# Antibody side chains against a Prevotella maintenance system killer protein

A tryptophan sits on a strand of the maintenance system killer protein from Prevotella, in a site it shares with lysines, arginines and a helix bearing a phenylalanine. Our binder is an antibody Fv facing this surface. All structures and shifts in binding described here come from computation, and no experiment has checked them.

Target sequence: MKQQVKSAIHLKDVQLFLDECQRKRERVWITALTSKGEIHQYDGWLVQSSHWRAGTHDFLNPVSRQIRKVRDVLIFSINGHPVYI

Starting Fv: VH: EVQLQESGPSLVKPSQTLSLTCSVTGDSNGLWRWSWIRKFPGNKLEYMGYIISIENTYYHPSLKSRISITRDTSKNQYYLQLNSVTTEDTATYYCARYTGYYWGQGTSVTVSS VL: DIVLTQSPATLSVTPGDSVSLSCRASQSVSDFLHWYQQKSHESPRLLIKYTSELASGIPSRFSGSGSGTDFTLSINSVETEDFGMYFCQQDKKEPYTFGGGTKLEIK

This is the structural model for those sequences.
């Protein structure tokens, strides 16, 4: 088997994917920066809502029911793929 | 439109490795979870596992010692290997895009000597 | 593992009847319960996701209800094309599991 290499994904495609994940209620694995510059991991969260004009998505932890707003431009990894702008 | 097609042998001998390929068209980003599910004689379904990326896979615990799910992003293909098969692995094998909106046609695999 | 128990194993009905199919989970799956239809020689088809959300392209005679451990798929006025197998599936907790199925057949 060939060695697999992760490819980076453009933020625009991340945004489209997140919108479809919301419609499909698909869980996602993302890593993003907070406003304080801390790295947060959202492992297996649902996409609760999409805010196209604000450039954010709200993510729902299906176990704790916690909801977090994440700025799309601060997402740097999704489903194991680095994000670029 | 997303389309999935399974391919591989229809007959495998006991103790051998079953190797199946799922070929996908119509999905270019590679971000979805891709699943393998099998249906036994008698209409029992088993969720075998999924892959998101090379480092993010899930396997059913009863299969963990002998299953491998891998991908080739450049070919948009997903692979199932099941080692050390027995007649109890005789089933129809499906690949599917999670959450189950798109399924392949299924491929029937018989394990017998 | 979360065991999903479907009942009855077989339902024999005349087209036009309304029916309900049961799926009971051995522990709570919240609303992470999905329903599939599988006709002979076809792949499974998603009918209902997350307990009650009708999947795209599925006729409105199908509906889902329940929560936690007790779930129902309802078919209002069964049509001849509805005969086949019905499976519930949970994805609240790994391993994801399916019910044993209910066969809907013509009387």
């Amino acid at each position: 088997m060939k060695q697999q290499v992760k490819s980076a994904i453009h933020l625009k495609d991340v945004q489209l994917f997140l919108d479809e994940c919301q419609r499909k209620r698909e869980r996602v694995w993302i890593t993003a920066l907070t406003s304080k510059g801390e790295i947060h991991q959202y492992d297996g969260w649902l996409v609760q809502s999409s805010h196209w004009r604000a450039g954010t998505h709200d993510f729902l932890n299906p176990v704790s029911r916690q909801i977090r707003k994440v700025r799309d431009v601060l997402i740097f990894s999704i489903n194991g793929h680095p994000v670029y702008i | 439109e997303v389309q999935l097609q399974e391919s591989g042998p229809s007959l495998v001998k006991p103790s051998q490795t079953l190797s199946l390929t799922c070929s996908v068209t119509g999905d270019s980003n590679g971000l979805w979870r891709w699943s393998w599910i099998r249906k036994f004689p008698g209409n029992k379904l088993e969720y075998m596992g999924y892959i998101i990326s090379i480092e993010n896979t899930y396997y059913h615990p009863s299969l963990k010692s002998r299953i491998s799910i891998t991908r080739d992003t450049s070919k948009n293909q997903y692979y199932l290997q099941l080692n050390s098969v027995t007649t109890e692995d005789t089933a129809t094998y499906y690949c599917a895009r999670y959450t189950g909106y798109y399924w392949g046609q299924g491929t029937s695999v018989t394990v017998s000597s | 593992d979360i065991v999903l128990t479907q009942s009855p194993a077989t339902l024999s009905v005349t087209p036009g009847d309304s029916v309900s199919l049961s799926c009971r989970a051995s522990q709570s799956v919240s609303d992470f319960l999905h329903w599939y239809q599988q006709k002979s020689h076809e792949s499974p088809r998603l009918l209902i996701k997350y307990t009650s959300e009708l999947a795209s392209g599925i006729p409105s005679r199908f509906s889902g209800s329940g929560s936690g451990t007790d779930f129902t798929l309802s078919i209002n006025s069964v049509e001849t094309e509805d005969f086949g197998m019905y499976f519930c599936q949970q994805d609240k907790k790994e391993p994801y599991t399916f019910g044993g199925g209910t066969k809907l057949e013509i009387k």

Numbering runs sequentially along each chain and follows no antibody scheme. Binder residues are marked VH or VL, and unmarked residues belong to the target.

At the start, VH Leu31 and VH Trp32 lie against Phe17, while VH Arg33 and VH Ile52 meet the tryptophan, Trp29. Acidic VL residues pair with Arg25. Each design modifies the running best and is compared with it.

## VL F32L

The VL F32L swap is predicted to be harmless, with no gain either. In CDR-L1, the phenylalanine covers Leu46 and Pro62, whereas leucine reaches only Pro62. A smaller hydrophobic group seems sufficient, but the running best stays unchanged.

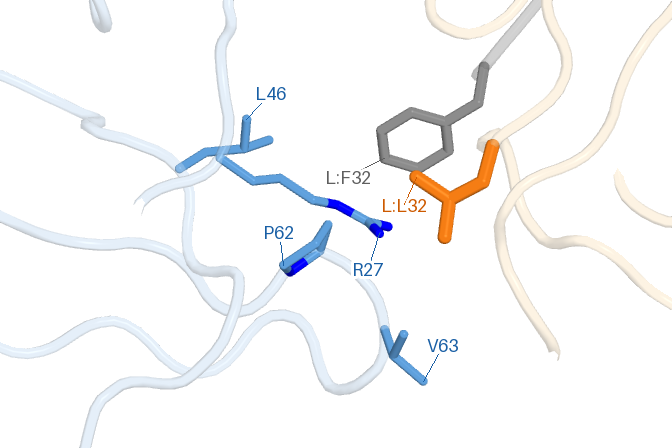
VL F32L near Arg27, Leu46, Pro62 and Val63, with the old side chain gray, the new one orange and the target's residues blue. Here and below, any dashes link polar atoms that lie close in one sampled model; only those that persist from model to model count as bonds in the text.

## VH I54E and VL K92L

Together, VH I54E and VL K92L are predicted to strengthen binding. In CDR-L3, the lysine only grazes Arg27, while leucine rests against Pro62 and Val63 and makes a backbone hydrogen bond to Arg27. In CDR-H2, VH Glu54 gives up the isoleucine's contact with Gln4 and finds no stable partner.

Trading a positive charge near an arginine for nonpolar packing could explain the gain, though neither swap is tested alone. Both are carried forward.

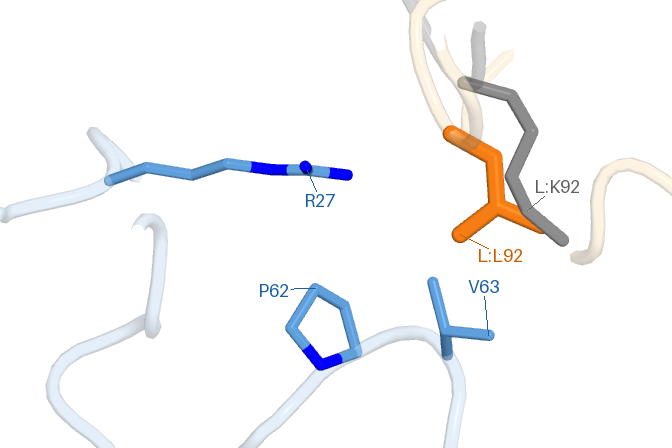
VL K92L beside Arg27, Pro62 and Val63.

## VH I52L

VH I52L scores level with the running best. Leucine in this CDR-H2 position touches Trp29 and Asn79, just as isoleucine does, and a salt bridge appears elsewhere between VL Glu53 and Arg25. The two isomers seem interchangeable in this setting, and isoleucine stays.

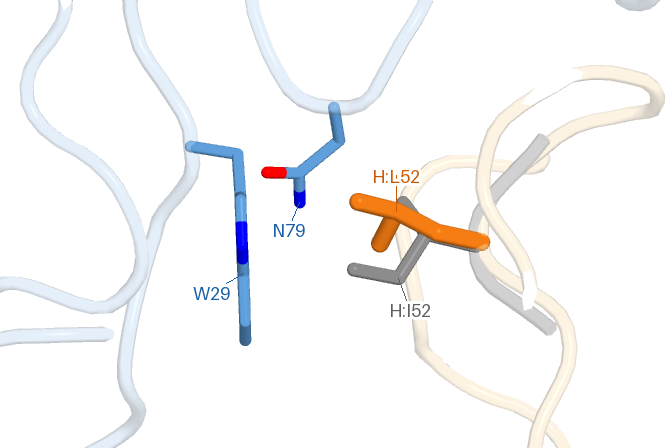
VH I52L with Trp29 and Asn79.

## VH Y50H

The calculation is indifferent to VH Y50H. The CDR-H2 tyrosine leans on Trp29, and the smaller histidine has no lasting contact with the target. That ring contact apparently contributes little, and the swap is not kept.

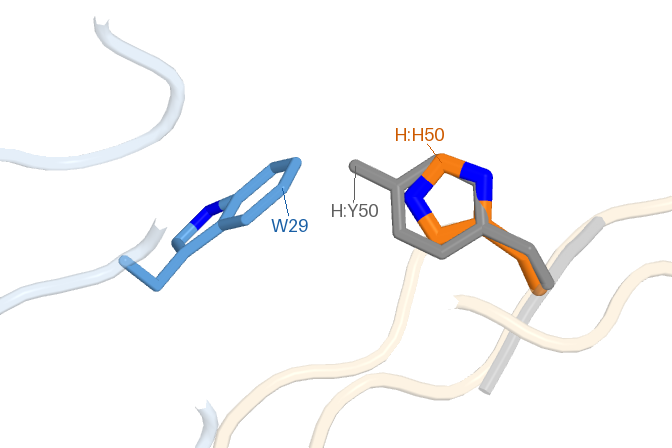
VH Y50H next to Trp29.

## VL F32P

VL F32P is predicted to weaken binding. Proline loses the phenylalanine's contacts with Leu46 and Pro62 and merely brushes Arg27. VL Leu92 also loses its Arg27 hydrogen bond and its packing against Pro62. Since leucine is tolerated at VL position 32, the trouble may be proline's short reach or its constrained backbone. Phenylalanine remains.

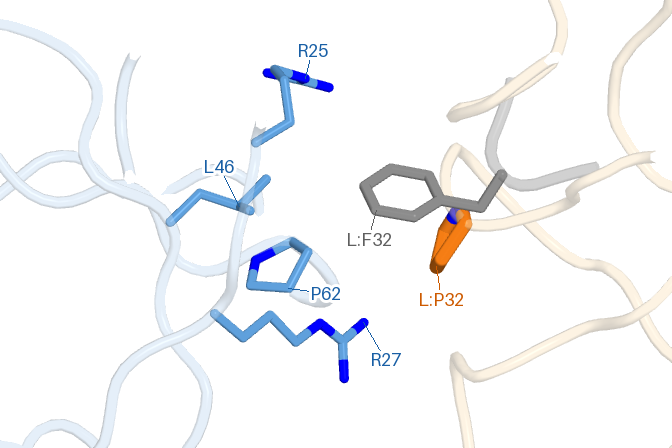
VL F32P among Arg25, Arg27, Leu46 and Pro62.

## VH G30V

The calculation favors VH G30V. Glycine in CDR-H1 offers His81 only a backbone hydrogen bond, while valine lays a side chain against it. Nearby, VH Leu31 reaches Ile78, and the framework residue VH Arg71 forms a hydrogen bond to His81. The added nonpolar bulk probably helps the loop fit this surface, and the swap joins the running best.

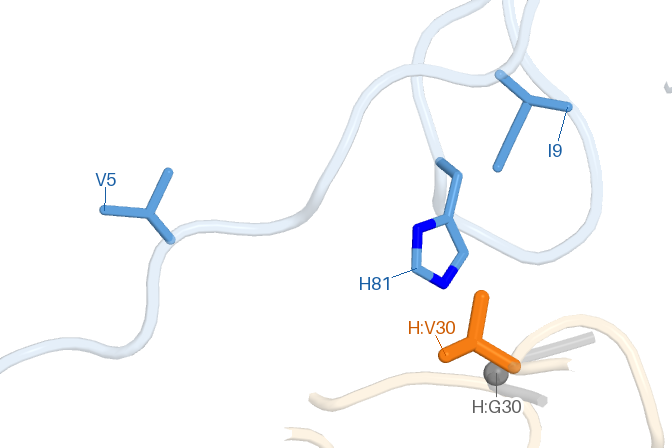
VH G30V near Val5, Ile9 and His81.

## VH V30T and VH L31N

Combining VH V30T with VH L31N gives a predicted loss. Threonine only skims Ser7 and His81. The leucine contacts Ile9, Phe17, Ile78 and His81 and makes a backbone hydrogen bond to Asn79, but asparagine retains just Phe17. VH Arg71 loses His81, although VL Tyr96 gains a hydrogen bond to Arg27.

Polar groups seem a poor match for this largely hydrophobic patch, though the cost cannot be divided between the swaps. Both are dropped.

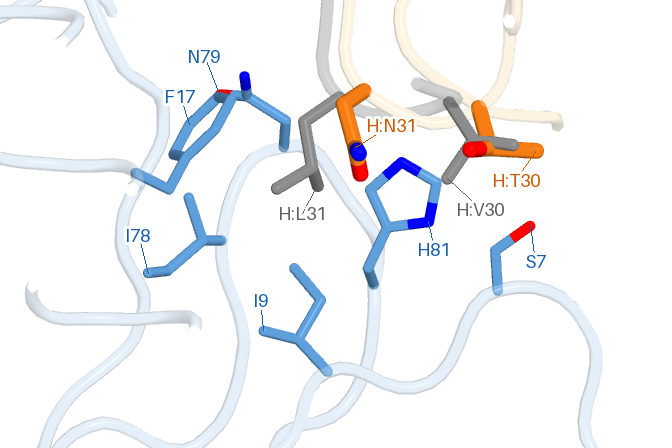
VH V30T and VH L31N with Ser7, Ile9, Phe17, Ile78, Asn79 and His81.

## VH I52W

VH I52W scores below the running best. Tryptophan still meets Trp29 and Asn79, and new contacts form elsewhere with His81, Gln4 and Glu26. However, VH Trp32 leaves Lys24 and VL Phe32 leaves Leu46. The large ring may disturb the fit of other loops, and it is not adopted.

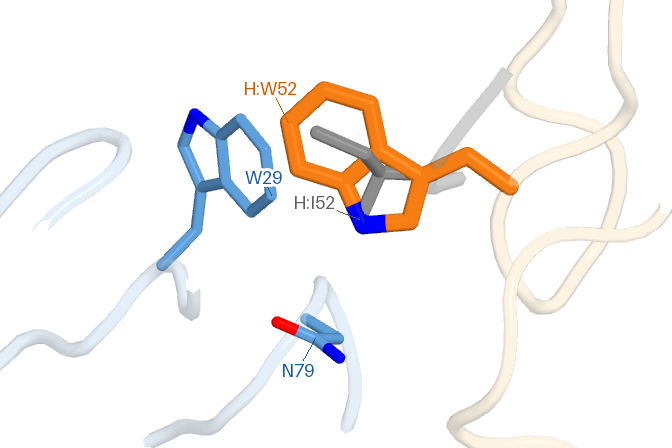
VH I52W beside Trp29 and Asn79.

## VH I52D

VH I52D is predicted to weaken binding sharply. Aspartate holds neither Trp29 nor Asn79, and the Fv shifts on the target. Despite new contacts with Cys21 and His81, VH Trp32 loses Lys24, and the salt bridges from VH Arg33 to Glu26 and VH Glu55 to Lys6 break. A carboxylate likely pays heavily for shedding water beside the nonpolar Trp29 ring. Isoleucine stays.

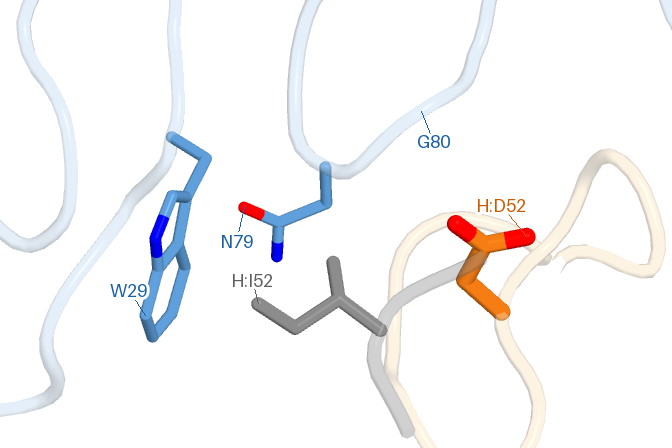
VH I52D near Trp29, Asn79 and Gly80.

## VL S30D

A predicted gain follows VL S30D. The CDR-L1 serine makes only glancing contact with Arg65, while aspartate forms a salt bridge with it. No other contact changes, so the charge pair is the likely cause. This design becomes the running best.

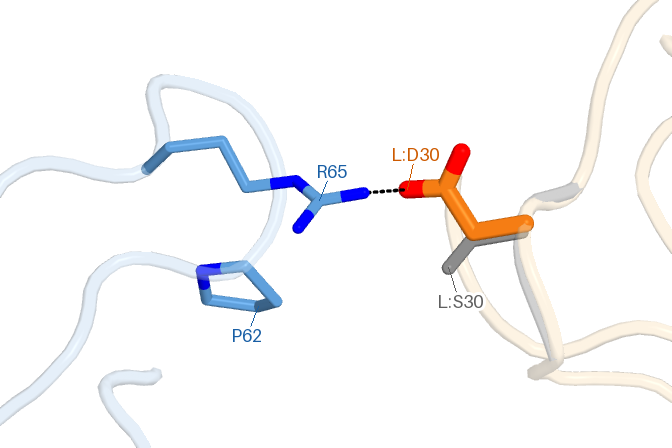
VL S30D with Pro62 and Arg65.

## VH Y98W

VH Y98W leaves predicted binding about where it was. Both aromatic side chains in this CDR-H3 position hardly reach Glu26, so the larger ring finds nothing new to cover. Tyrosine is retained.

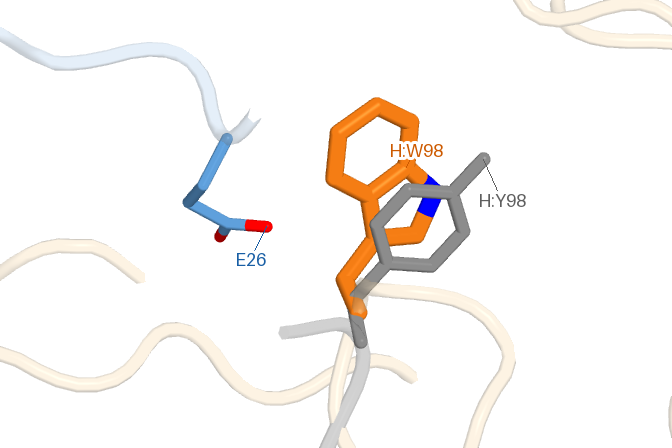
VH Y98W next to Glu26.

## VH S53L and VL Y50D

The calculation strongly disfavors VH S53L with VL Y50D. In CDR-H2, serine lightly touches Asn79 and Gly80, while leucine sits against Lys6 and Gly80. In CDR-L2, aspartate still contacts Arg25 but replaces the tyrosine's hydrogen bond to its backbone with a salt bridge. VL Phe32 also gains contact with Arg25.

These contacts do not explain so large a loss, and either swap could be responsible. Neither is kept.

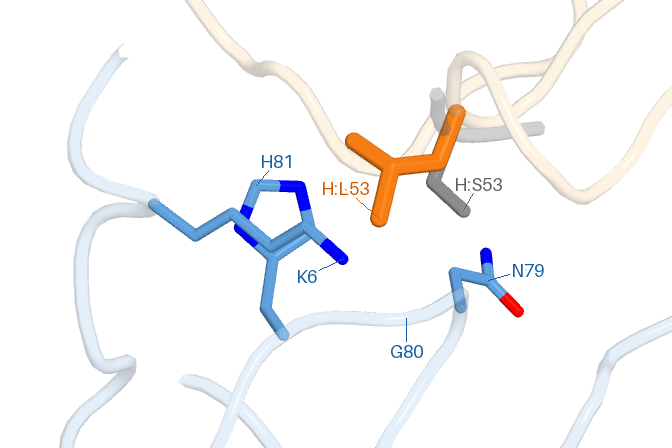
VH S53L among Lys6, Asn79, Gly80 and His81.

## VH L31F and VL Y96E

VH L31F and VL Y96E are predicted to be harmful as a pair. Phenylalanine preserves the leucine's contacts except Ile78, and the CDR-L3 glutamate loses the tyrosine's faint touch on Arg27. The Fv moves, giving VH Val30 a backbone hydrogen bond to His81 but separating VH Trp32 from Glu20, VH Arg33 from Glu26 and VH Arg71 from His81. Extra bulk or an unpaired charge could drive that movement. The running best stands.

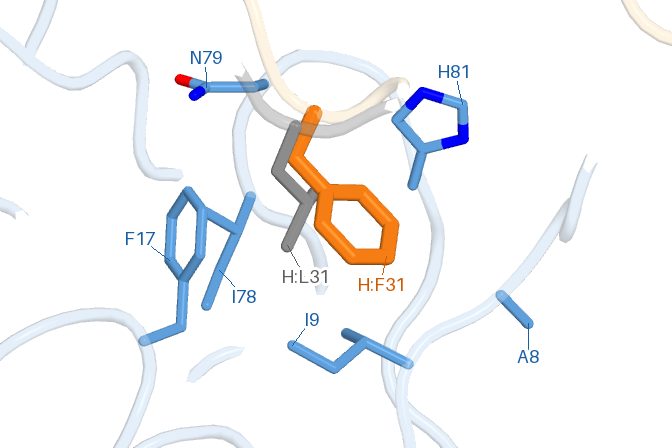
VH L31F with Ala8, Ile9, Phe17, Ile78, Asn79 and His81.

## VH N29I and VH I52V

The design with VH N29I and VH I52V scores above the running best. In CDR-H1, asparagine grazes Phe17, and isoleucine has no consistent target contact. VH Val52 keeps Trp29 and Asn79, while VH Trp32 gains Cys21 and VH Tyr98 gains Lys24.

The benefit may be indirect, with the loops settling closer to the target's helix. Both swaps are carried forward, their separate effects unknown.

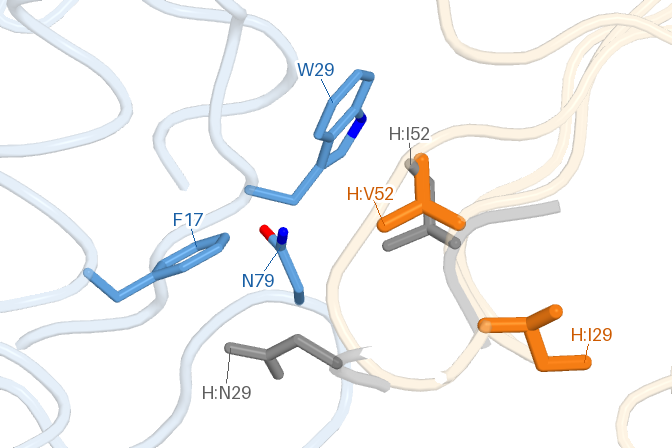
VH N29I and VH I52V with Phe17, Trp29 and Asn79.

## VH Y101E

VH Y101E is disfavored by the calculation. Glutamate in CDR-H3 forms a salt bridge with Lys24, which the tyrosine scarcely reaches. But VH Tyr98 loses Lys24, VH Trp32 loses Cys21, VH Leu31 loses His81, and the positive VH Arg97 ends up near Lys24. The new charge pair seems to cost more in packing than it returns, so tyrosine stays.

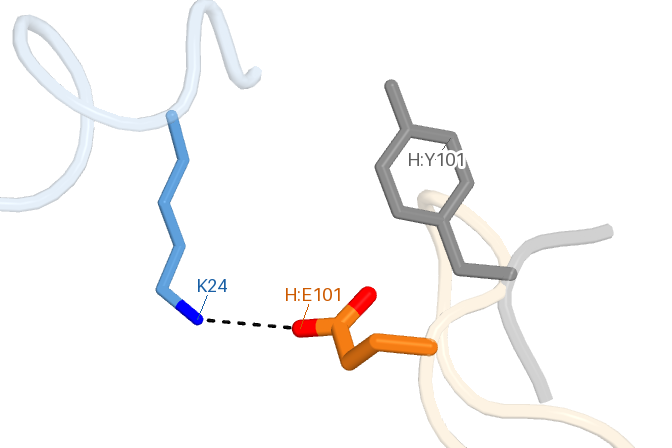
VH Y101E beside Lys24.

## VH V52L

VH V52L brings a large predicted loss. Leucine touches Trp29 and Asn79 as valine does, yet VH Trp32 loses Lys24, and both VH Glu54 and VH Glu55 lose salt bridges to Lys6.

Leucine was harmless earlier, but against isoleucine and in a different background. The loops may now sit in a way that leaves less room for it. Valine remains.

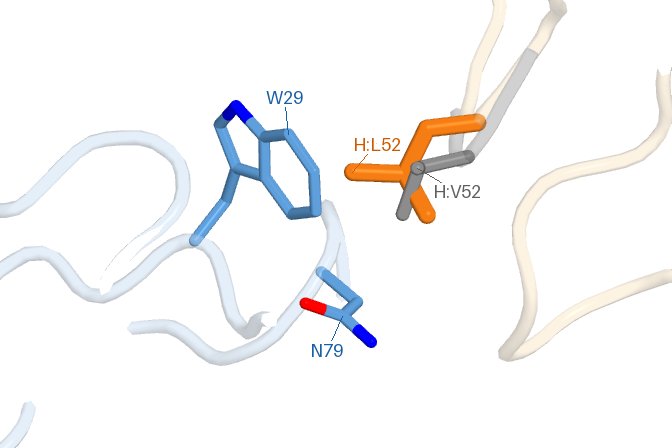
VH V52L against Trp29 and Asn79.

## VH L31A and VH R33K

Pairing VH L31A with VH R33K scores far below the running best. Alanine keeps the backbone hydrogen bond to Asn79 but loses Ile9, Phe17 and His81. Lysine, also in CDR-H1, keeps Trp29 and avoids the arginine's like-charge approach to Arg27, but gives up the Glu26 salt bridge. VH Trp32 and VH Tyr98 also leave Lys24, and VH Glu54 leaves Lys6. Lost hydrophobic packing and lost charge pairing may both contribute, and neither swap is kept.

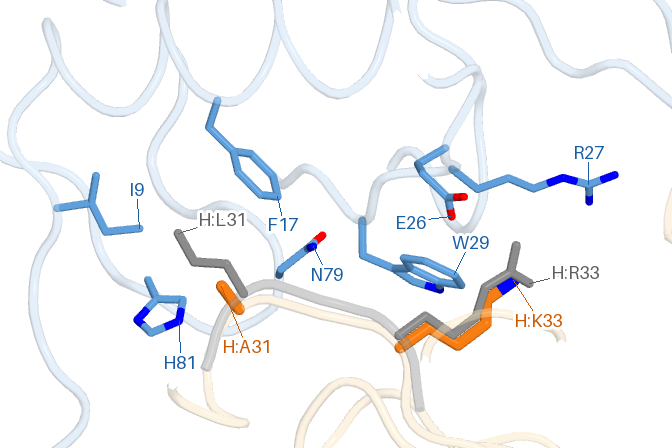
VH L31A and VH R33K with Ile9, Phe17, Glu26, Arg27, Trp29, Asn79 and His81.

## What this target wants from a binder

The best design overall carries VH N29I, G30V, I52V and I54E with VL S30D and K92L. It scores far above the start, and its interface is modelled with confidence.

Final Fv: VH: EVQLQESGPSLVKPSQTLSLTCSVTGDSIVLWRWSWIRKFPGNKLEYMGYIVSEENTYYHPSLKSRISITRDTSKNQYYLQLNSVTTEDTATYYCARYTGYYWGQGTSVTVSS VL: DIVLTQSPATLSVTPGDSVSLSCRASQSVDDFLHWYQQKSHESPRLLIKYTSELASGIPSRFSGSGSGTDFTLSINSVETEDFGMYFCQQDLKEPYTFGGGTKLEIK

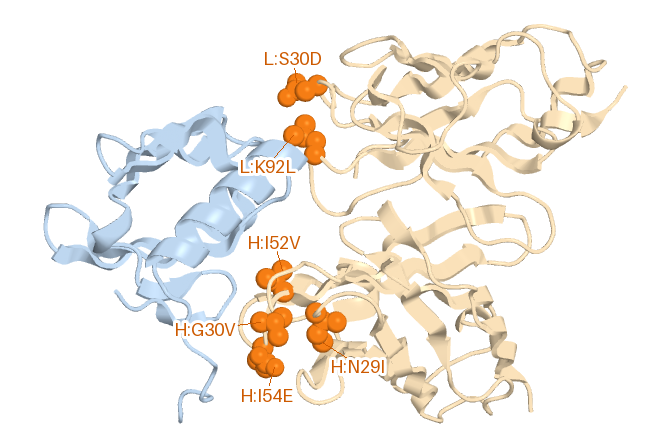
The final complex, with the target pale blue, the binder pale orange and side chains that differ from the start as orange spheres.

The predictions favor a hydrophobic CDR-H1, with VH Val30 on His81, VH Leu31 over Ile9 and Phe17, and VH Trp32 along the helix. Beside Trp29, they favor a compact nonpolar residue at VH position 52, best seen as valine together with VH Ile29. Pro62 is suited by hydrophobic side chains at VL positions 32 and 92.

Around that packing, the favored design matches charges: VL Asp30 with Arg65, VL Asp31 with Arg25, VH Arg33 with Glu26, and VH Glu54 and VH Glu55 with Lys6. Of these residues, only VL Asp30 is tested alone.

The calculations argue against aspartate or tryptophan at VH position 52, leucine there in the final background, and proline at VL position 32. Replacing VH Leu31 also fares poorly, though always alongside another swap. Finally, they discourage a salt bridge that comes at the expense of nearby packing, as VH Glu101 does at Lys24.